# Shaping a minibinder around a terminal tryptophan

A tryptophan ends the chain of our target, a SnoaL-like domain-containing protein from Actinomycetes, and a 77-residue minibinder is modelled against it and the neighbouring surface. Nothing here is tested in a laboratory: structures and effects on binding all come from computation.

Target sequence: MSAKAAPGWGSAHLAAIRPGKVALDPAEQLAVHQTLARYAFALDQQDLAALGAVLTEDATWAFKIAGETGLGPVAGREAILAFVREAMDAETDQRRHNLVNVVFHSADADTALVHAYLMLTWNAGGSGNGSGGVVATGFYTFRLDHAGGEWRIAELFLGTDNAW

Starting binder: MNLQELFDEAREIFESSEDKKEALIELAKMYAEVSERNPFERPFFKFFLKEMAKEAGGDLFEYLERLFDEFERRARR

Modelled complex:
């Protein structure tokens, strides 16, 4: 029997998600939201410097494709940037990483564990005859560290509901 | 062919082959086709192939990396 993406599959490889202790000022909660938005924006603008700015030096990125194939982790900020650069080199479409339903699993002044859904869309643009759509749906788990007055992503997990 | 189907086919090619270096040549050609057809799949398929080769042996991993370098050099032309 396949361990494919059945409804709710995103928690099968993670510790149970609980309404967390969010002992964190609302302004800092907004700062975490801003870091997540900056992550998505950097990808969609193909801005590697902006992406690097939201990652810790030793950040990791792991994947679970279609609930079946695990990949990674891609270990280290520079390795993550190289991985993303390779993907970006072939892109001629406009992507939008739509992060929605952001949930703080836990947070305090030093760390945050955050989940969000992904709806990744693409569009060929005005010269592309109106082609576009949804590439994938899925979820992210982000673990962020707060240091030097900034929230940066230390662990990034992407689980997709489909293979594209 | 979606990404999961690519993973499954690549694994079958590699595991069923008696000559692992010949299998890697076939997989690099498959990677070249994926790269031209579907850039959404390209980085994940490359990553999968590298992990599979690494599990099989350091010499195979290094050989695959050389094949990828050759493909990428030619593709820029």
């Amino acid at each position: 029997m396949s361990a494919k993406a059945a409804p709710g599959w995103g928690s099968a490889h993670l510790a149970a998600i609980r309404p967390g202790k969010v002992a964190l000022d609302p302004a800092e909660q907004l700062a975490v939201h801003q870091t997540l938005a900056r992550y998505a924006f950097a990808l969609d603008q193909q801005d590697l410097a902006a992406l690097g700015a939201v990652l810790t030096e030793d950040a990791t990125w792991a994947f679970k494709i279609a609930g079946e194939t695990g990949l990674g982790p891609v270990a280290g900020r520079e390795a993550i940037l190289a991985f993303v650069r390779e993907a970006m080199d072939a892109e001629t479409d406009q992507r939008r990483h739509n992060l929605v339903n952001v949930v703080f699993h836990s947070a305090d002044a030093d760390t945050a564990l955050v989940h969000a859904y992904l709806m990744l869309t693409w569009n060929a643009g005005g010269s592309g005859n109106g082609s576009g759509g949804v590439v994938a749906t899925g979820f992210y788990t982000f673990r962020l560290d707060h240091a030097g007055g900034e929230w940066r992503i230390a662990e990034l997990f992407l689980g997709t509901d489909n293979a594209w | 062919m979606n990404l999961q189907e690519l993973f499954d086919e690549a694994r079958e090619i590699f595991e069923s082959s008696e000559d692992k270096k010949e299998a890697l040549i076939e997989l690099a050609k498959m990677y070249a086709e994926v790269s031209e057809r579907n850039p959404f799949e390209r980085p994940f398929f490359k990553f999968f192939l590298k992990e599979m080769a690494k599990e099989a042996g350091g010499d195979l991993f290094e050989y695959l990396e050389r094949l990828f370098d050759e493909f990428e050099r030619r593709a820029r032309r």

That tryptophan is the target's Trp164, initially touched by binder residues Leu3, Phe40, Glu41 and Phe44. The binder's third helix also covers a hydrophobic patch around target Phe63, Leu71 and Phe83. Every edit is to the binder, and each variant is built on and compared with the working design, the best so far.

## Variant 1

What do Gln4 to Asn, Phe44 to Ile and Phe47 to Trp do together?

Prediction: They are expected to hurt greatly, and the start remains the working design. No reliable binding arrangement emerges. Both phenylalanines originally cover target Phe63, Leu71 and Phe83, so reshaping them together may spoil the fit, though the edits cannot be separated.

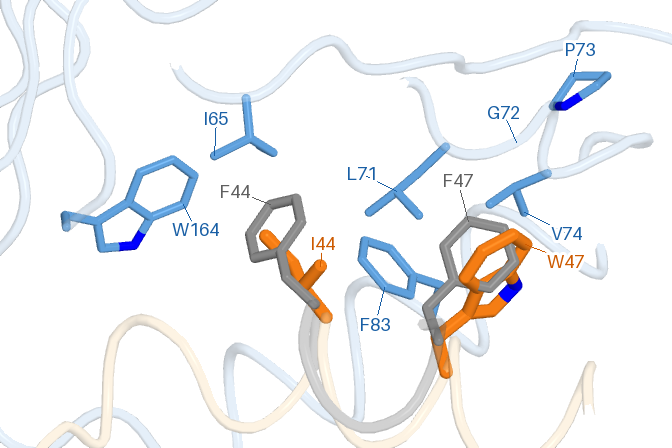
Phe47 to Trp and Phe44 to Ile near target Leu71, Phe83 and Trp164, with old side chains gray, new ones orange and target residues blue. These views use one predicted model apiece and draw its polar contacts as dashes; only those that persist from model to model count as bonds in the text.

## Variant 2

How about Gln4 to Leu, Glu41 to Phe and Glu51 to Tyr?

Prediction: This is expected to be a much weaker binder, and it is dropped. Leu4, in the first helix, trades a hydrogen bond to target Thr69 for broader packing, and Phe41 still leans on target Trp164. Tyr51 loses the hydrogen bond to the backbone of target Gly72 and finds no lasting partner, one possible cause.

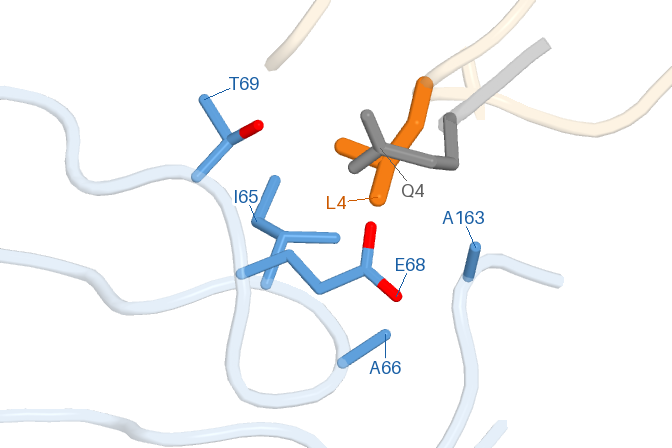
Gln4 to Leu beside target Ile65, Glu68, Thr69 and Ala163.

## Variant 3

What happens with Phe47 to Leu?

Prediction: The edit is expected to help, and it enters the working design. From the third helix, leucine keeps target Phe63, Leu71, Val74 and Phe83, giving up only Gly72. A smaller hydrophobic side chain may settle more comfortably here than a rigid ring.

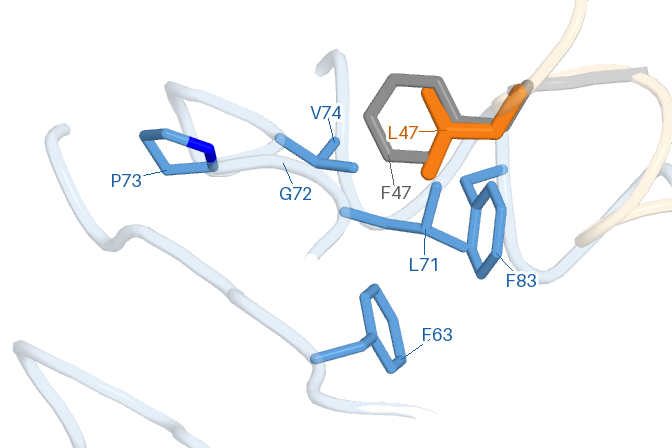
Phe47 to Leu among target Phe63, Leu71, Val74 and Phe83.

## Variant 4

Does Asn38 to Gln change anything?

Prediction: It is predicted to be harmless, with no gain, so Asn38 stays. Neither amide holds a steady target contact from this loop. Binder Leu47 slips away from target Phe63, apparently at little cost.

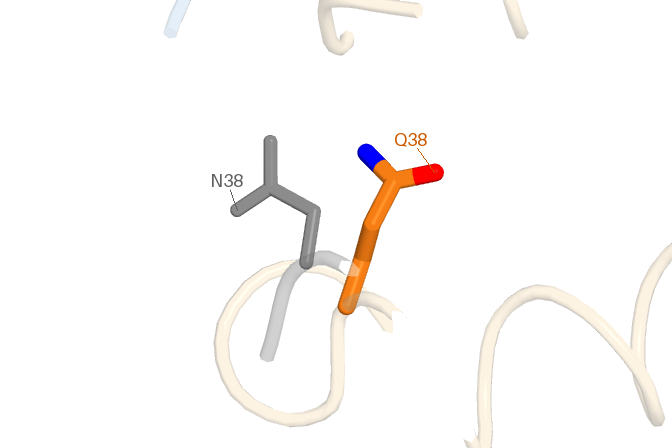
Asn38 to Gln, with no target residue near enough to draw.

## Variant 5

What follows from Glu72 to Lys?

Prediction: Binding is expected to stay about level, and the edit is not kept. Glu72, in the binder's fourth helix, lies near the like-charged target Glu86. Lysine removes that pairing but only grazes Glu86, suggesting that charge at this edge matters little.

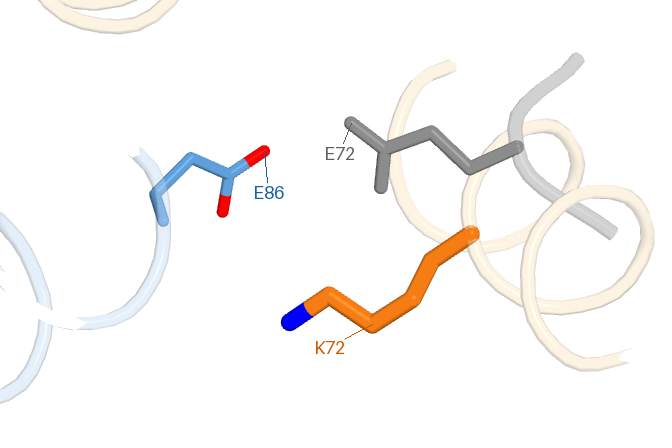
Binder Glu72 to Lys near target Glu86.

## Variant 6

How does Arg42 to Ala fare?

Prediction: It is expected neither to help nor to hurt, and Arg42 remains. Alanine loses the third helix's hydrogen bond to the backbone of target Glu86. That bond seems dispensable, perhaps because water can replace it.

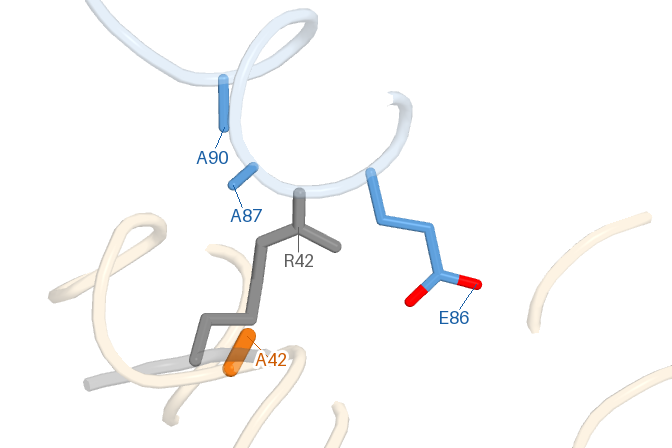
Arg42 to Ala near target Glu86, Ala87 and Ala90.

## Variant 7

What about Glu41 to His?

Prediction: The result is expected to be a stronger binder, so His41 joins Leu47 in the working design. At the start of the third helix, histidine still packs against target Trp164 and adds a hydrogen bond to its backbone. Removing a negative charge near the target's terminal carboxylate may also contribute.

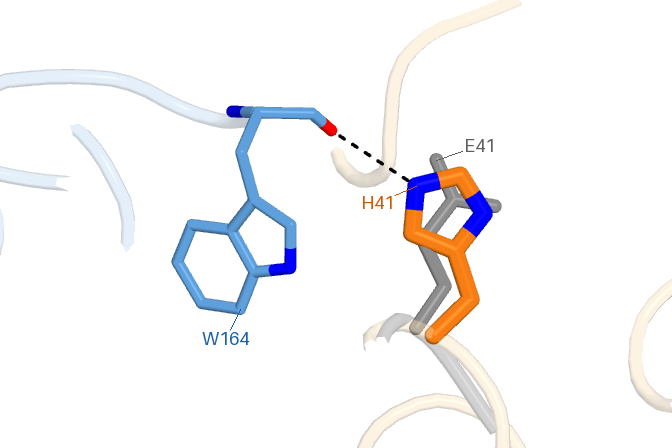
Glu41 to His beside target Trp164.

## Variant 8

What is the effect of Phe48 to Tyr?

Prediction: The swap is predicted to be harmless but no improvement, leaving Phe48 in place. Both rings rest on target Thr69 and Leu71, and the added hydroxyl finds no new target partner.

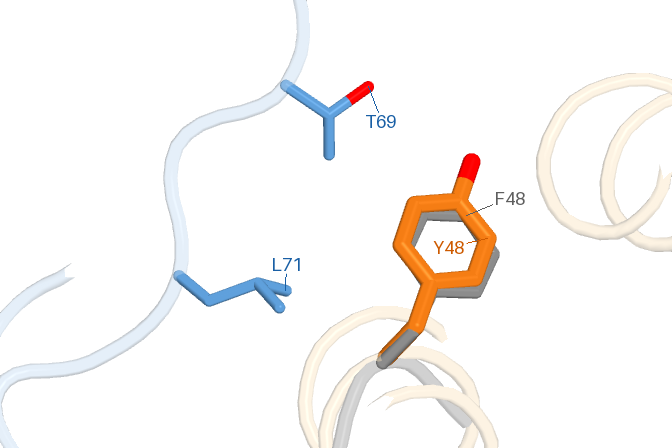
Phe48 to Tyr against target Thr69 and Leu71.

## Variant 9

Where does Glu51 to Arg lead?

Prediction: This edit is predicted to be harmful and is discarded. Further along the third helix, Glu51 packs on target Leu71 and hydrogen-bonds to the backbone of Gly72. Arginine gives up both for a bond to the backbone of target Gly70. Glutamate can accept a bond from a backbone NH, whereas arginine's side chain donates, which may explain the poorer fit.

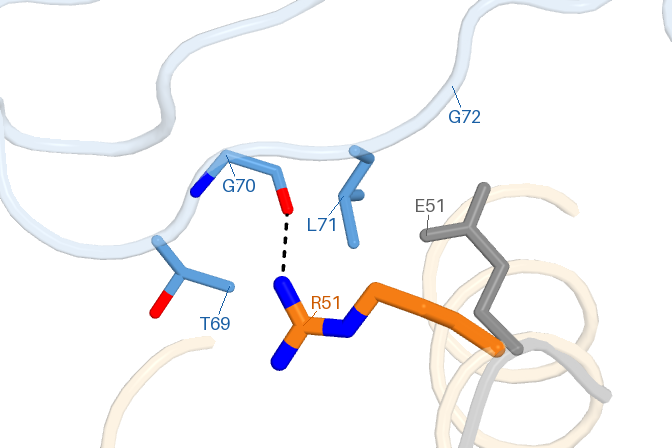
Glu51 to Arg along target Gly70, Leu71 and Gly72.

## Variant 10

What comes of Phe40 to Met, Leu47 to Asp and Phe48 to Lys?

Prediction: Together they are expected to hurt severely, and none is kept. The binder has no dependable placement. Burying charges against the hydrophobic surface around target Leu71 is a likely problem, although losing the ring that meets target Trp122 could contribute.

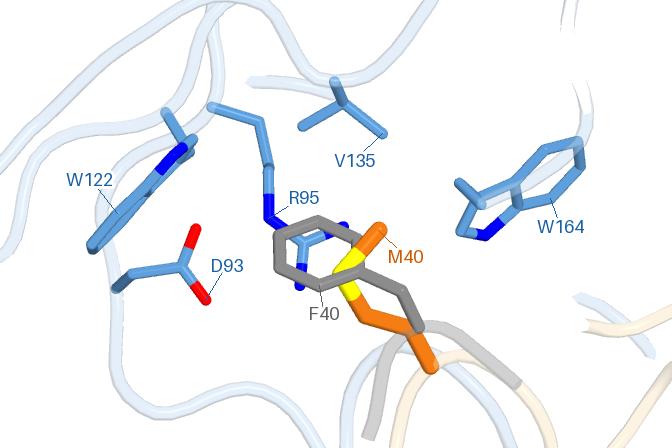
Phe40 to Met near target Arg95, Trp122, Val135 and Trp164.

## Variant 11

And Phe40 to Arg alone?

Prediction: Little change in binding is expected, so Phe40 stays. From this loop, arginine still packs on target Arg95 and Trp122, but loses Val135 and the backbone hydrogen bond with Trp164. A new salt bridge to target Asp93 may offset those losses and the like charge of Arg95.

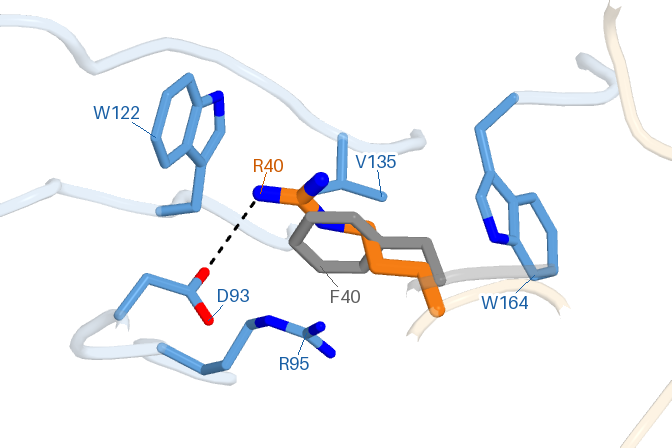
Phe40 to Arg among target Asp93, Arg95, Trp122 and Trp164.

## Variant 12

How do Gln4 to Tyr, Pro39 to Arg and Arg42 to Lys combine?

Prediction: The combination is expected to hurt and is set aside. Tyr4 hydrogen-bonds to target Glu68 instead of Thr69, and Lys42 trades the bond to target Glu86 for packing on Ala90. Arg39 forms a salt bridge with target Asp93 but approaches Arg95. Repulsion or a loop loosened without proline might outweigh the new bonds.

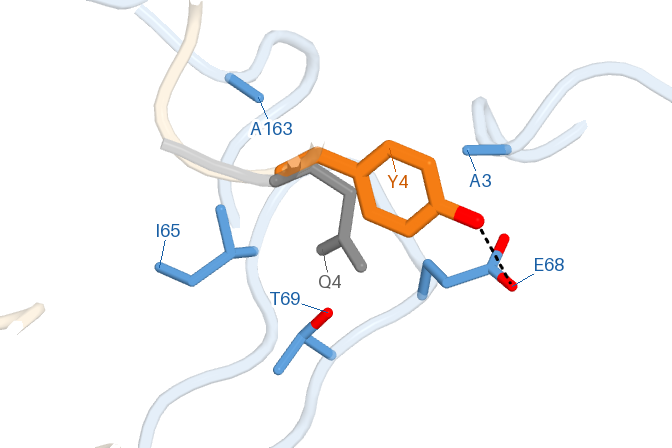
Gln4 to Tyr near target Ile65, Glu68 and Thr69.

## Variant 13

What happens with Asn2 to Ser, Pro39 to Glu and Pro43 to Ile?

Prediction: A far weaker binder is expected, and the working design stands. The contacts do not explain it: Ser2 keeps target Ala163, Glu39 keeps Ala90, and Ile43 adds Glu86 to Phe83 and Ala87. The prolines may help shape the turn into the third helix.

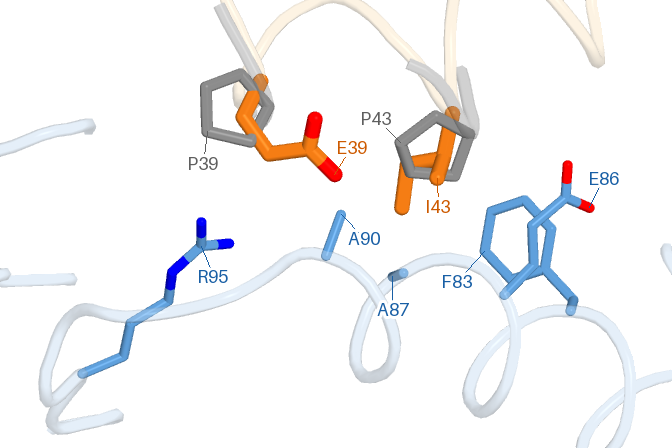
Pro39 to Glu and Pro43 to Ile near target Phe83, Glu86, Ala87 and Ala90.

## Variant 14

What does Leu3 to Phe do?

Prediction: It is predicted to be very harmful, so Leu3 is retained. The ring adds packing on target Ile65 and Ala163, but this position's backbone-to-backbone hydrogen bond with Trp164 disappears. Binder Phe40 and Arg42 also lose their bonds to target Trp164 and Glu86, respectively. The extra bulk probably pushes the partners out of alignment.

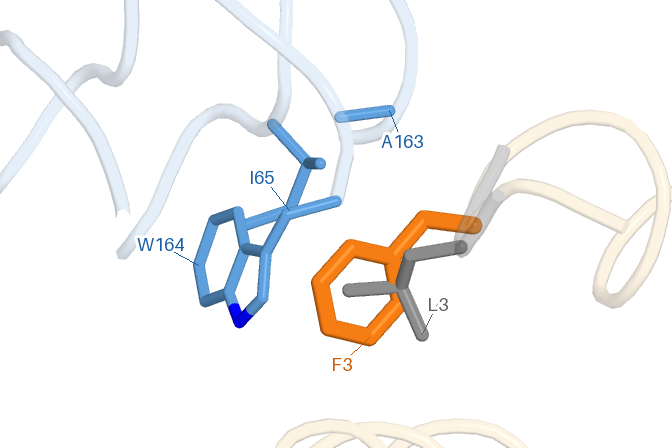
Leu3 to Phe beside target Ile65, Ala163 and Trp164.

## Variant 15

How does Leu47 to Met compare?

Prediction: An equally strong binder is expected, and Leu47 stays. Methionine touches the same target residues, Phe63, Leu71, Val74 and Phe83, consistent with a patch that suits medium-sized hydrophobic chains.

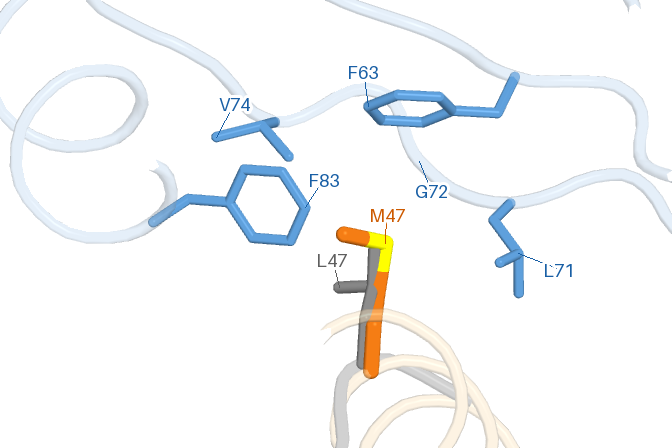
Leu47 to Met among target Phe63, Leu71, Val74 and Phe83.

## Variant 16

What about Asn2 to Gln, Pro43 to Asp and Glu51 to Asp?

Prediction: These edits are predicted to be harmful as a group and are not adopted. Gln2 gains contact with target Trp164, while Asp43 puts a charge against the nonpolar Phe83 and Ala87. The shorter Asp51 keeps the bond to target Gly72 but loses Leu71. Either aspartate could be costly.

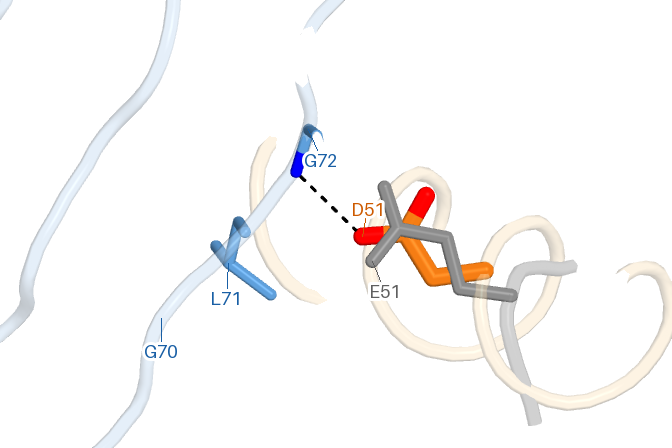
Glu51 to Asp along target Gly70, Leu71 and Gly72.

## Variant 17

What follows from Gln4 to Leu, Ser35 to Ala and Phe44 to Trp?

Prediction: The set is expected to help, and all three enter the working design. Leu4 exchanges the bond to target Thr69 for packing on Ile65 and Ala163, while binder Phe7 shifts from Ile65 to Leu71. Trp44 keeps target Phe63, Ile65, Phe83 and Trp164 but releases Leu71. Position 35, in the second helix, has no steady target contact either way. Fuller hydrophobic packing is plausible, but no single edit earns the credit; Leu4 also appears in the unsuccessful variant 2.

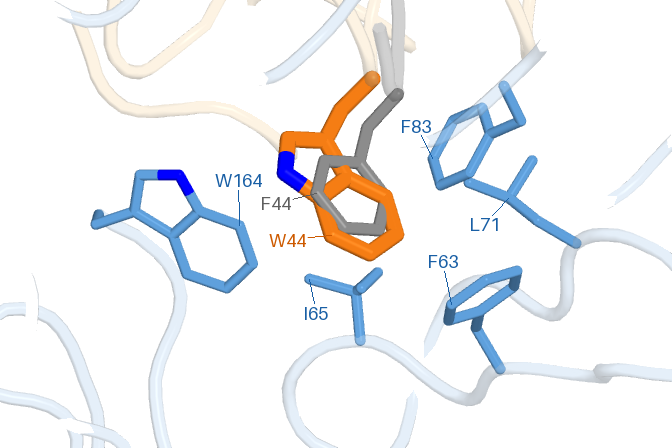
Phe44 to Trp among target Phe63, Ile65, Phe83 and Trp164.

## Variant 18

How do Leu3 to Val, Leu4 to Phe and Pro39 to Ala fare?

Prediction: They are expected to hurt badly and are dropped. Val3 keeps the backbone bond to target Trp164 but packs on Ile65 instead, and Ala39 still touches Ala90. Phe4 spreads onto target Ala66 and Thr69, while binder Trp44 loses Ile65 and Phe48 loses Thr69. The first helix may gain contacts at the third helix's expense.

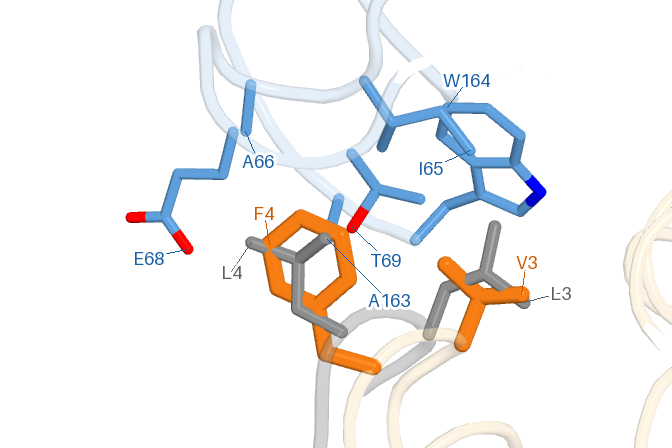
Leu4 to Phe and Leu3 to Val near target Ile65, Thr69 and Trp164.

## What this target wants

The best design is variant 17, carrying Gln4 to Leu, Ser35 to Ala, Glu41 to His, Phe44 to Trp and Phe47 to Leu. It is expected to be a much stronger binder than the start, with a confidently modelled interface.

Final binder: MNLLELFDEAREIFESSEDKKEALIELAKMYAEVAERNPFHRPWFKLFLKEMAKEAGGDLFEYLERLFDEFERRARR

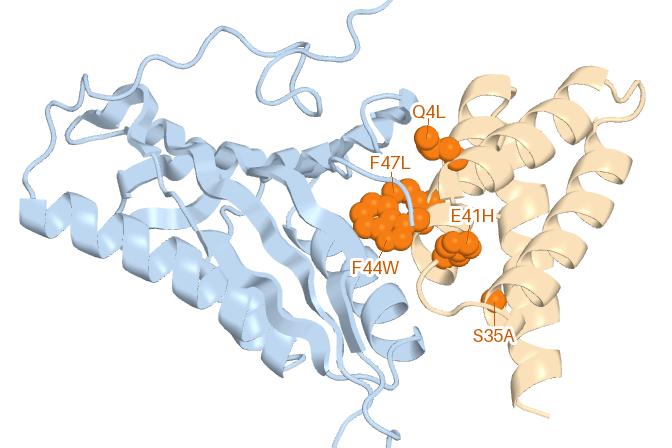
The final complex, with the target pale blue, the binder pale orange and changed side chains as orange spheres.

Around target Trp164, the predictions favor leucine at binder position 3 and histidine at 41, combining packing with hydrogen bonds to the target's backbone. Position 40 accepts phenylalanine or arginine.

Over the hydrophobic patch, they favor leucine or methionine at 47 and an aromatic ring at 48. Trp44 and Leu4 are supported only as a package with Ala35. Glutamate at 51 is the preferred partner for target Leu71 and Gly72, while positions 38, 42 and 72 tolerate the changes tried.

The predictions argue against phenylalanine at 3 and arginine at 51. More tentatively, since the evidence comes from combined edits, they discourage charges on the hydrophobic patch and replacing Pro39 or Pro43.